The target is a RelE family toxin from a type II toxin-antitoxin system of Lentisphaera, and the sequence shown may be a single domain of the protein. The site lies mostly near its N-terminus, where a strand and a helical region present a mixture of hydrophobic and charged side chains. The binder is an antibody Fv. All structures and binding changes described here are a model's assessment of predicted interfaces, not measurements.

Target sequence: MSNYKIEFKKSALKEIEKINKTDAKKIMIRIGELASEPRPFNCIKLTNDDKYRVRVGDYRVLYEIIDELLVINVVKIKHRKEVYKQN

Starting design: VH: EVQLVESGGGVVQPGGSLRLSCVASGFTIKLAIINWVRQAPGKGLEWVAFVNNLFDRKYYAESVRGRFTISRDDSKNTVFLQMDSLRPEDTAIYYCAKDRQLGVPGPGRSPFDHWGQGTLVTVSS VL: QSALTQPASVSGSPGQSITISCTGTTSNIGGYDYVSWYQQHPGKAPKAIIFDVSRRPSGISNRFSGSKFGNTASLTISGLQAEDEADYYCAAPENKTTLLFGGGTKVTVL

Here is the predicted structure of the unmutated complex.
């Protein structure tokens, strides 16, 4: 079982700080599970981006996997409605 | 900028009590892992305790278990260390320190990326 | 509590390389890739210089490097400079809830 280390891009840190404690707990639990399973059954690999996405309630978590370093880099944490707004 | 400021140190007799404060700025403690590390005069670093604030999980070194208690006030962005039944060997500079990573459940510990300047506790007989 | 074993002191001349060892057991250094190193100048708080065995935080000179073999981690300082004179501590988890520090190494620049 791989043991990946979890890192956050600075902008993702700022995003999670704005999220209420209840939802932040759910998001952080899901992110923590990536340390032992970086490509869970229900993740989505984004085409041509080499990035992955998982869903946590009304949030989407975008991350990179750096296998040679055993690192998960969380890039973005967005509420579902913000994703639509950016389209 | 991330900043940690300890306060509440002082001189106390054996058996006495003190409460240390660690006030954070530049980040919110609700997502953080906060450690207490102490250094006796002329000695090395000793880990004392940490709290994973997001999950309210607290851990203590065996040398202080049952005597020291971590608490917090999220509205003041502050972590506290209540020290009871103090002994001369508890004499040290007490630092609070933030783990590099947020309070993610799971294995491993990140290095402490930000430290306060410390507060001195003297337990004199 | 257990401690990690470091030499009490190491010295070198400006421009030389020195290495500080940190020896533990299979339950800490040998079992995890979470070794960190801290530099402490007199009267100052410690500062992280190496984490995850060999990675440097932003702003730390590449003269500092870390490695691990078996139960022993090593910090190497190349191109030794006067400002490198400080105390150095290794740290590693003993388990998921306990952190150990080494006893510290005083580095003297001759």
């Amino acid at each position: 079982m791989s043991n990946y280390k979890i890192e956050f891009k600075k902008s993702a840190l700022k995003e999670i700080e704005k999220i209420n404690k209840t939802d932040a707990k759910k998001i952080m639990i899901r992110i923590g599970e990536l340390a032992s399973e970086p490509r869970p059954f229900n993740c989505i690999k984004l085409t041509n981006d080499d990035k992955y996405r998982v869903r946590v309630g009304d949030y989407r978590v975008l991350y990179e996997i750096i296998d040679e370093l055993l690192v998960i880099n969380v890039v973005k944490i967005k509420h579902r409605k913000e994703v639509y707004k950016q389209n | 900028e991330v900043q940690l400021v300890e306060s509440g140190g002082g001189v106390v007799q054996p058996g006495g009590s003190l409460r240390l404060s660690c006030v954070a700025s530049g980040f919110t403690i609700k997502l953080a892992i906060i450690n207490w590390v102490r250094q006796a005069p002329g000695k090395g670093l000793e880990w004392v305790a940490f709290v994973n604030n997001l999950f309210d999980r607290k851990y203590y070194a065996e040398s202080v278990r049952g005597r020291f208690t971590i608490s917090r006030d999220d509205s003041k962005n502050t972590v506290f260390l209540q020290m009871d039944s103090l002994r001369p060997e508890d004499t040290a500079i007490y630092y609070c320190a933030k783990d590099r990573q947020l309070g993610v459940p799971g294995p491993g510990r990140s290095p402490f990326d930000h430290w306060g300047q410390g507060t001195l506790v003297t337990v004199s007989s | 509590q257990s401690a990690l074993t470091q030499p009490a002191s190491v010295s070198g001349s400006p421009g030389q390389s020195i290495t500080i060892s940190c020896t533990g057991t299979t339950s800490n250094i040998g079992g995890y890739d979470y070794v960190s190193w801290y530099q402490q100048h007199p009267g100052k708080a410690p500062k992280a210089i190496i984490f995850d065995v060999s990675r440097r935080p932003s702003g730390i000179s590449n003269r500092f490097s870390g490695s691990k073999f078996g139960n022993t981690a090593s910090l190497t300082i190349s191109g030794l400079q006067a400002e490198d004179e400080a105390d150095y501590y290794c740290a590693a988890p003993e388990n998921k809830t306990t952190l150990l520090f080494g006893g510290g190494t005083k580095v003297t620049v001759l």

Binder residues carry the prefix H: for the heavy chain or L: for the light chain, and target residues have no prefix. Numbering runs sequentially along each chain and follows no antibody scheme. Each step mutates the running best and is compared with it. At first this is the starting design, which the model cannot place on the target with confidence.

Step 1 combines H:K30L in CDR-H1 with H:R100L in CDR-H3, replacing positive side chains that have no assignable contacts. The pair is predicted to destabilize the complex. The variant also lacks a reliable pose, so contacts cannot explain the loss, and the starting design is kept.

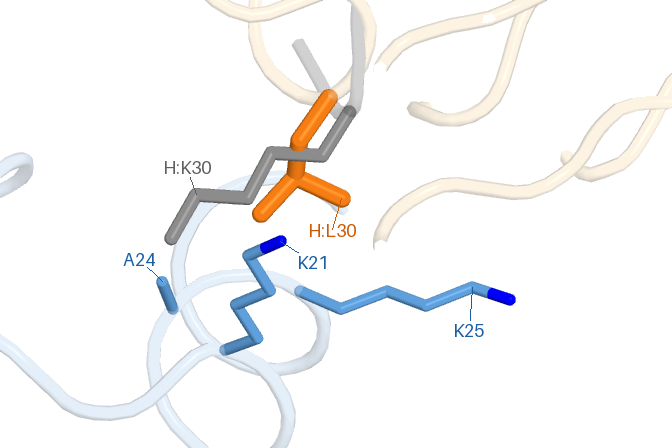
H:K30L near target K21, A24 and K25, with the old binder laid onto the new pose; in all close-ups the old side chain is gray, the new one orange and the target's residues blue. Only one of the repeated predictions is pictured each time, with dashes for its possible hydrogen bonds; the description keeps to bonds found in a majority of the models.

Step 2 pairs H:K30I with H:L54Y in CDR-H2, where again neither original residue has a known partner. This variant is expected to be a weaker binder. Its placement stays uncertain, and the effects of the branched isoleucine and the larger tyrosine cannot be separated. Both are dropped.

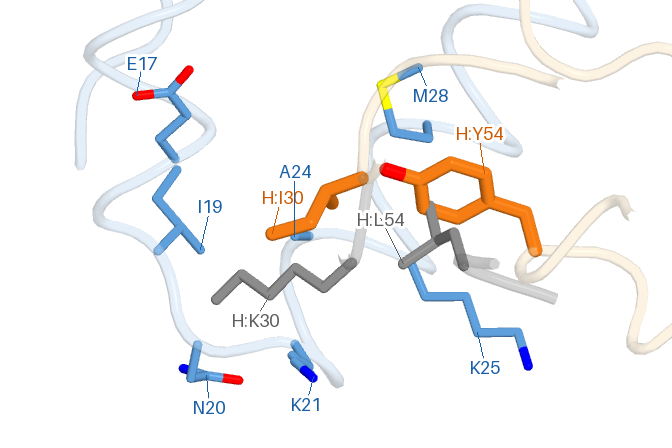
H:L54Y and H:K30I with target E17, I19, N20, K21, A24, K25 and M28.

Step 3 makes H:P105L, exchanging a CDR-H3 proline, as yet without defined contacts, for a more flexible hydrophobic residue. Predicted binding is essentially unchanged. The leucine finds no consistent partner on the target, and the starting design remains the running best.

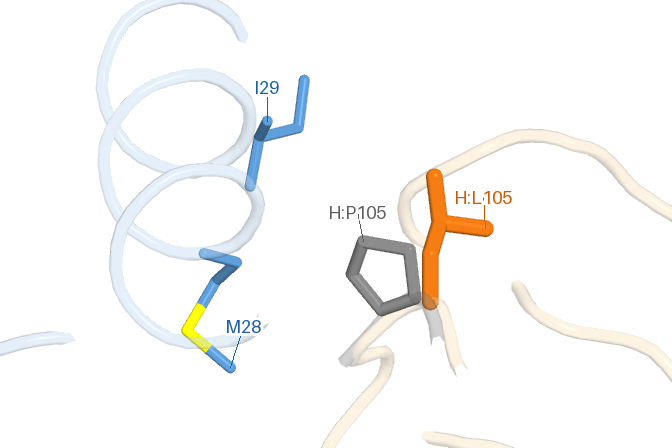
H:P105L with target M28 and I29.

Step 4 introduces H:K30W alone, at the lysine whose contacts are still undefined. The result is a predicted gain. The tryptophan rests against K21 and A24 in the helical region. Its broad ring can plausibly cover the small alanine and the aliphatic stem of K21, and the mutation also removes a positive charge from a lysine-rich neighborhood. H:K30W is carried forward.

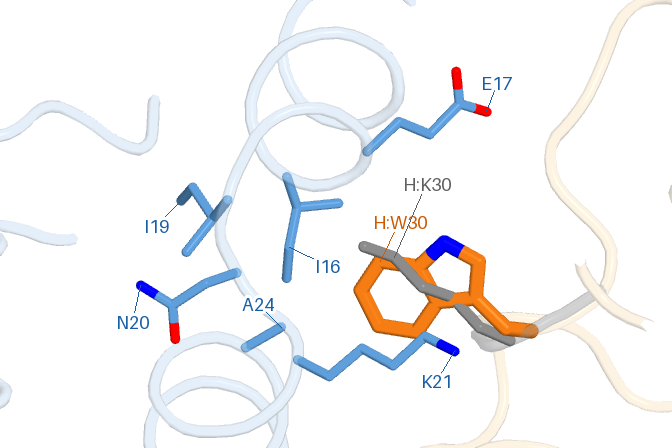
H:K30W with target I16, E17, I19, N20, K21 and A24.

Step 5 makes H:G106N in CDR-H3, at a glycine with no persistent contact with the target. The mutation is predicted to stabilize the complex. The asparagine has no persistent contact either, and H:V104 loses its packing against M28, so the contacts do not account for the gain. An effect on loop shape is possible, since asparagine restricts the backbone more than glycine does. This variant becomes the running best.

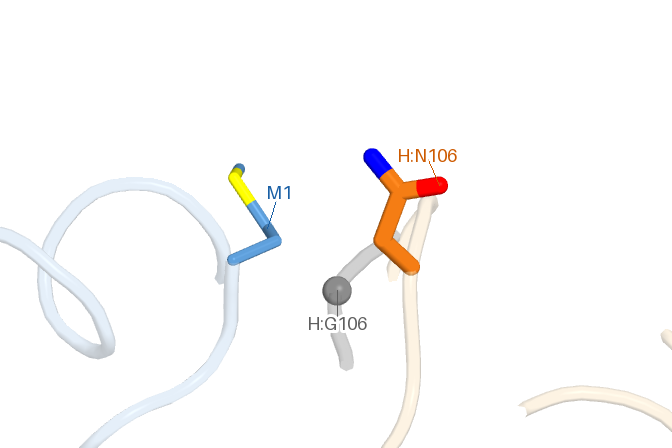
H:G106N with target M1.

Step 6 tests H:P105N, at a proline that now lies against I29. A predicted loss follows. The asparagine instead contacts I6 and hydrogen bonds to its backbone. H:V104 moves from G32 to I6 and F8, while H:L31 leaves I16 and E17 for M28. The new hydrogen bond apparently does not repay this rearrangement, and the proline stays.

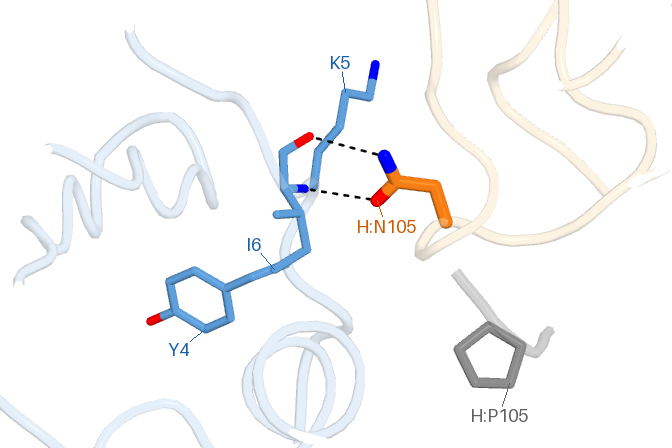
H:P105N with target Y4, K5 and I6, with the old binder laid onto the new pose.

Step 7 joins H:F55Q in CDR-H2 to L:R55N in CDR-L2. The phenylalanine packs against I29, and the arginine forms a salt bridge with E7. The variant is expected to be a much weaker binder, and the model can no longer settle on a pose. Removing a hydrophobic contact on the helix and a charge pair on the strand together is the likely cause, although their shares are unknown. Neither mutation is kept.

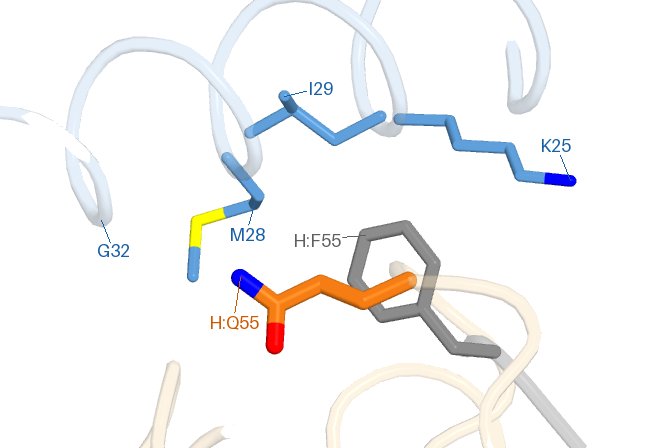
H:F55Q with target K25, M28, I29 and G32.

Step 8 shortens a CDR-H3 side chain through H:L102V. The leucine sits on a hydrophobic patch formed by F8, L13 and M28. The model predicts about the same binding as before. Valine reaches the same residues, while H:F55 picks up M28 and H:L31 loses E17. The patch seems to accept a smaller nonpolar group, but the running best is unchanged.

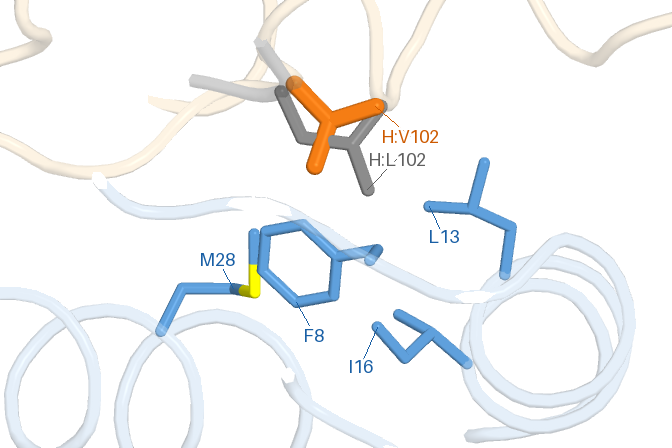
H:L102V with target F8, L13, I16 and M28.

Step 9 combines H:F55W, at the phenylalanine on I29, with H:Q101V, at a CDR-H3 glutamine that only grazes I6. Together they are predicted to destabilize the complex. The tryptophan keeps I29 and adds K25, and the valine remains at the margin of I6. These contacts give no clear reason for the loss, which could stem from either mutation. The variant is set aside.

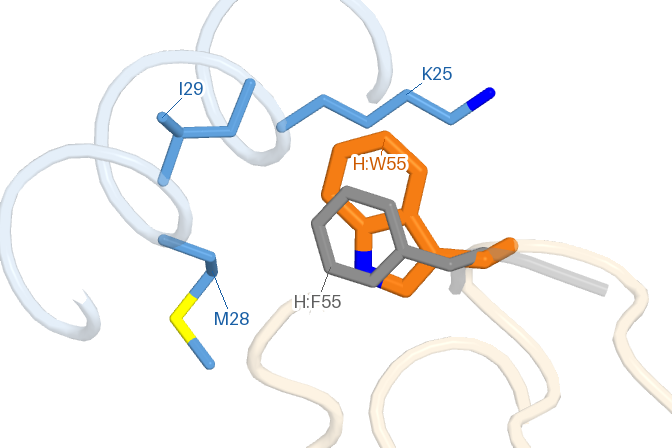
H:F55W with target K25, M28 and I29.

Step 10 makes H:T28S in CDR-H1 and L:Y34D in CDR-L1. The threonine lies against E17 and the tyrosine against K5. The new design is expected to be a stronger binder. H:S28 still touches E17 and now hydrogen bonds to it through its own backbone, while L:D34 forms a salt bridge with K5. The smaller serine may let the loop approach more closely, and a carboxylate complements the lysine's charge. Either or both could supply the gain, and both are carried forward.

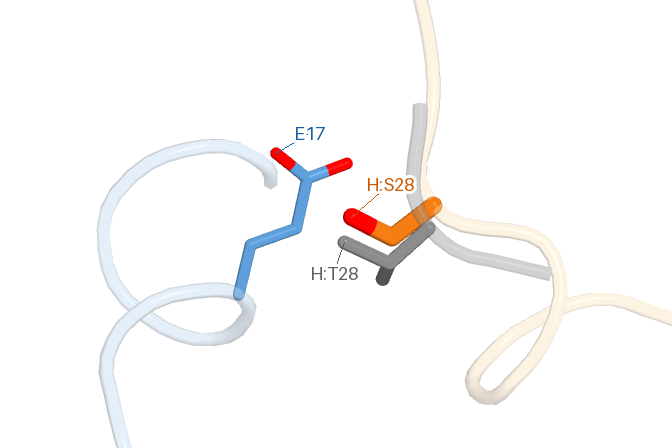
H:T28S with target E17.

Step 11 applies H:P105L to the present running best, in which the proline contacts I29. The outcome is a large predicted loss. The pose shifts, and the leucine settles among I6, F8, M28 and I31. H:N106 gains a hydrogen bond to the I6 backbone, H:L31 reaches M28 and H:L54 reaches I29, but both H:S28 and H:W30 lose hold of E17. Burying the leucine seems to come at the expense of CDR-H1. The same mutation may have been neutral in step 3 because there was no settled pose to disturb. The proline is retained.

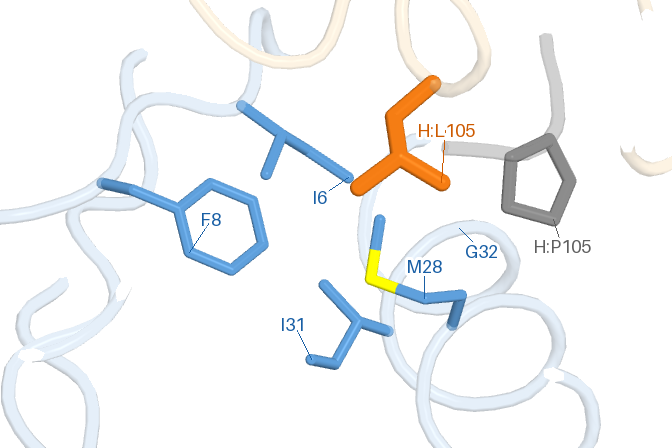
H:P105L with target I6, F8, M28, I31 and G32, with the old binder laid onto the new pose.

Step 12 changes CDR-H1 with H:S28Y and H:L31M. The serine contacts and hydrogen bonds to E17, and the leucine lies against I16 and E17. Weaker binding is predicted. The methionine keeps both partners and extends to M28. The tyrosine still touches E17, but the backbone hydrogen bond is gone, as is the contact between H:W30 and E17. The new side chains may crowd the loop away from the helix, and the pair is discarded.

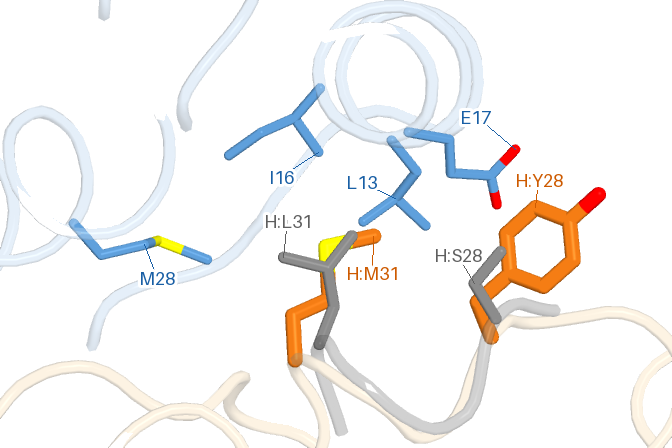
H:L31M and H:S28Y with target L13, I16, E17 and M28.

Step 13 introduces H:L54D, at a leucine that packs against K25 and M28. The mutation is predicted to destabilize the complex severely. The aspartate touches K25 without forming a salt bridge and loses M28, and H:S28 and H:W30 both disengage from E17. Despite the nearby lysine, this position probably needs nonpolar surface to cover the methionine and the lysine's stem. The leucine stays.

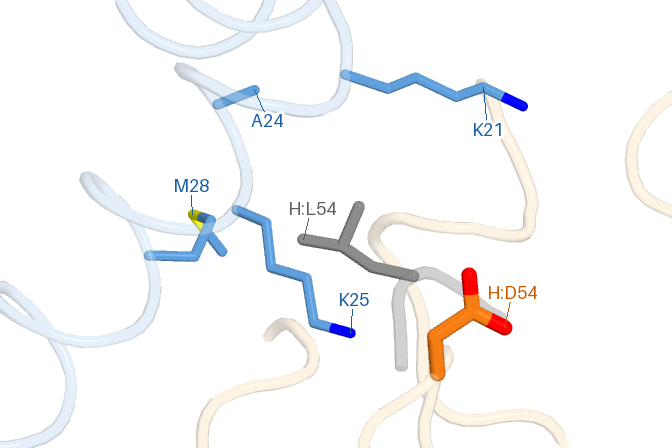
H:L54D with target K21, A24, K25 and M28.

Step 14 pairs H:R100L with H:L102P in CDR-H3. The arginine forms a salt bridge with E7, and the leucine occupies the patch of F8, L13 and M28. The pair gives a predicted gain. H:L100 has no lasting contact with the target, while H:P102 retains the whole patch. Between them, H:Q101 now lies against E7 and hydrogen bonds to the F8 backbone. In CDR-H1, the backbone of H:G26 gains a hydrogen bond to K14, and H:L31 loses E17. The proline may fix the loop in a shape that brings the glutamine to the strand, outweighing the lost salt bridge, although neither mutation is tested alone. Both enter the running best.

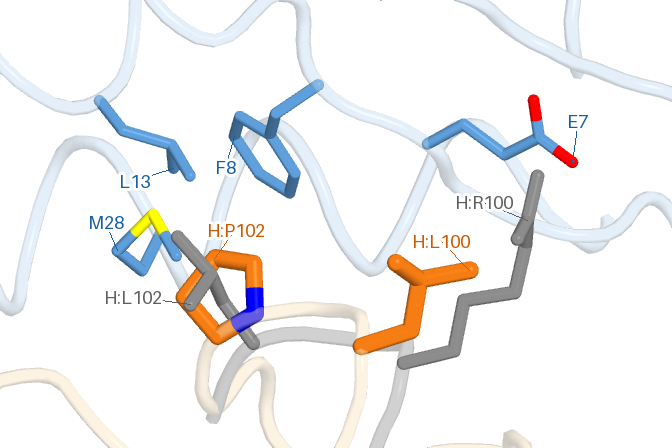
H:L102P and H:R100L with target E7, F8, L13 and M28.

Step 15 makes H:W30F and H:Q101D. The tryptophan covers E17, K21 and A24, and the glutamine contacts E7 and bonds to the F8 backbone. A far weaker binder is expected, and no dependable pose remains. Phenylalanine offers less surface to the helix, while aspartate is shorter than glutamine, cannot donate a side-chain hydrogen bond and would put a negative charge near E7. Either change could be responsible, and neither is adopted.

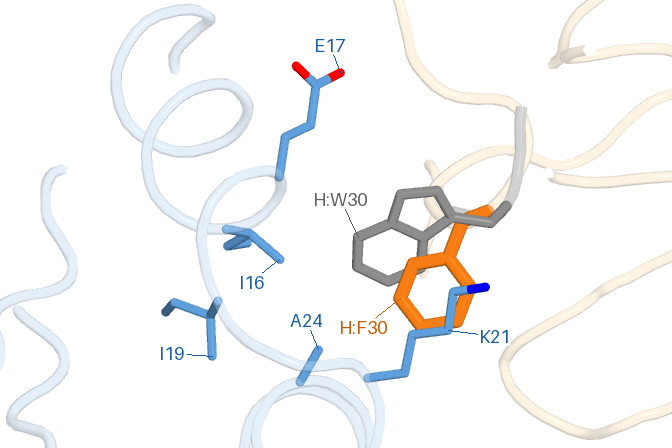
H:W30F with target I16, E17, I19, K21 and A24, with the variant laid onto the earlier design's pose.

Step 16 combines H:Q101G, at the glutamine engaging E7 and F8, with H:P105L, at the proline on I29. The predicted loss is large. The glycine only brushes L13, and the pose shifts as the leucine again lodges among I6, F8, M28 and I31. H:N106 contacts I6 and bonds to its backbone, and H:R109 bonds to the backbone of N3. However, H:G26 loses K14, H:W30 loses E17 and H:F55 loses K25. The resemblance to step 11 suggests that the leucine drives the shift, with removal of the glutamine possibly adding to the cost. The running best stands.

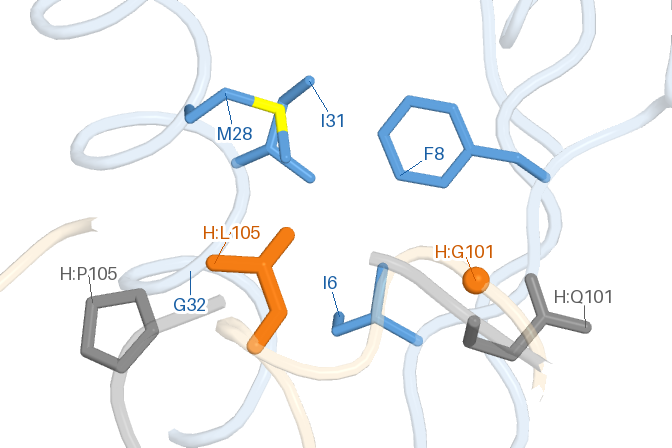
H:P105L and H:Q101G with target I6, F8, M28, I31 and G32, with the old binder laid onto the new pose.

The best design overall is the one from step 14, carrying H:T28S, H:K30W, H:R100L, H:L102P, H:G106N and L:Y34D. It is expected to be a much stronger binder than the starting design, and its interface is modelled with confidence.

Final design: VH: EVQLVESGGGVVQPGGSLRLSCVASGFSIWLAIINWVRQAPGKGLEWVAFVNNLFDRKYYAESVRGRFTISRDDSKNTVFLQMDSLRPEDTAIYYCAKDLQPGVPNPGRSPFDHWGQGTLVTVSS VL: QSALTQPASVSGSPGQSITISCTGTTSNIGGYDDVSWYQQHPGKAPKAIIFDVSRRPSGISNRFSGSKFGNTASLTISGLQAEDEADYYCAAPENKTTLLFGGGTKVTVL

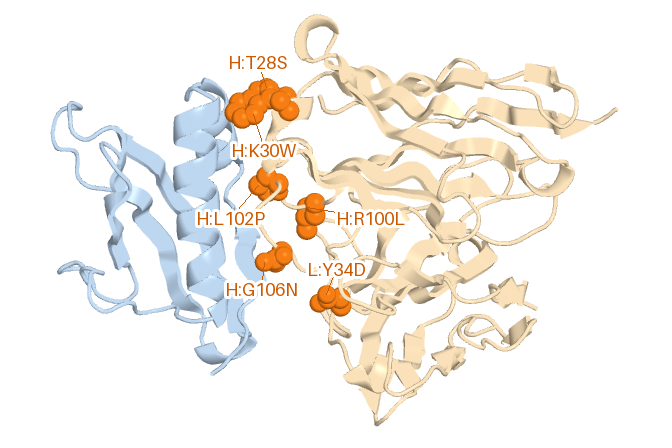
The whole final complex, with the target in pale blue, the binder in pale orange and the side chains that differ from the start as orange spheres.

The predictions favor a binder that holds the helical region and the strand together. On the helical side, they favor tryptophan at H:30 over E17, K21 and A24; smaller hydrophobic residues there appear only in paired mutations, all predicted losses. A small residue at H:28 accompanies the backbone hydrogen bond to E17, supported by H:G26 at K14 and H:L31 on I16. Nonpolar H:L54 and H:F55 cover K25 and M28, with the phenylalanine also reaching I29. In CDR-H3, the patch of F8, L13 and M28 accepts proline, leucine or valine at H:102, while H:V104 lies on F8 and G32 and proline is preferred at H:105, against I29. Asparagine is favored over glycine at H:106, for reasons the contacts do not reveal.

Along the strand, the favored groups are polar: glutamine at H:101 for the F8 backbone, aspartates at L:34 and L:52 for K5, and arginine at L:55 for E7. Framework H:D74 similarly pairs with K21. Like charges persist between H:R72 and K21 and between L:D52 and E7, and their cost is untested. The predictions disfavor aspartate at H:54, combinations that strip away established anchors, and replacements at H:105 that draw CDR-H3 toward I6. New contacts there, even well-buried ones, repeatedly come with a looser hold on E17 and weaker predicted binding.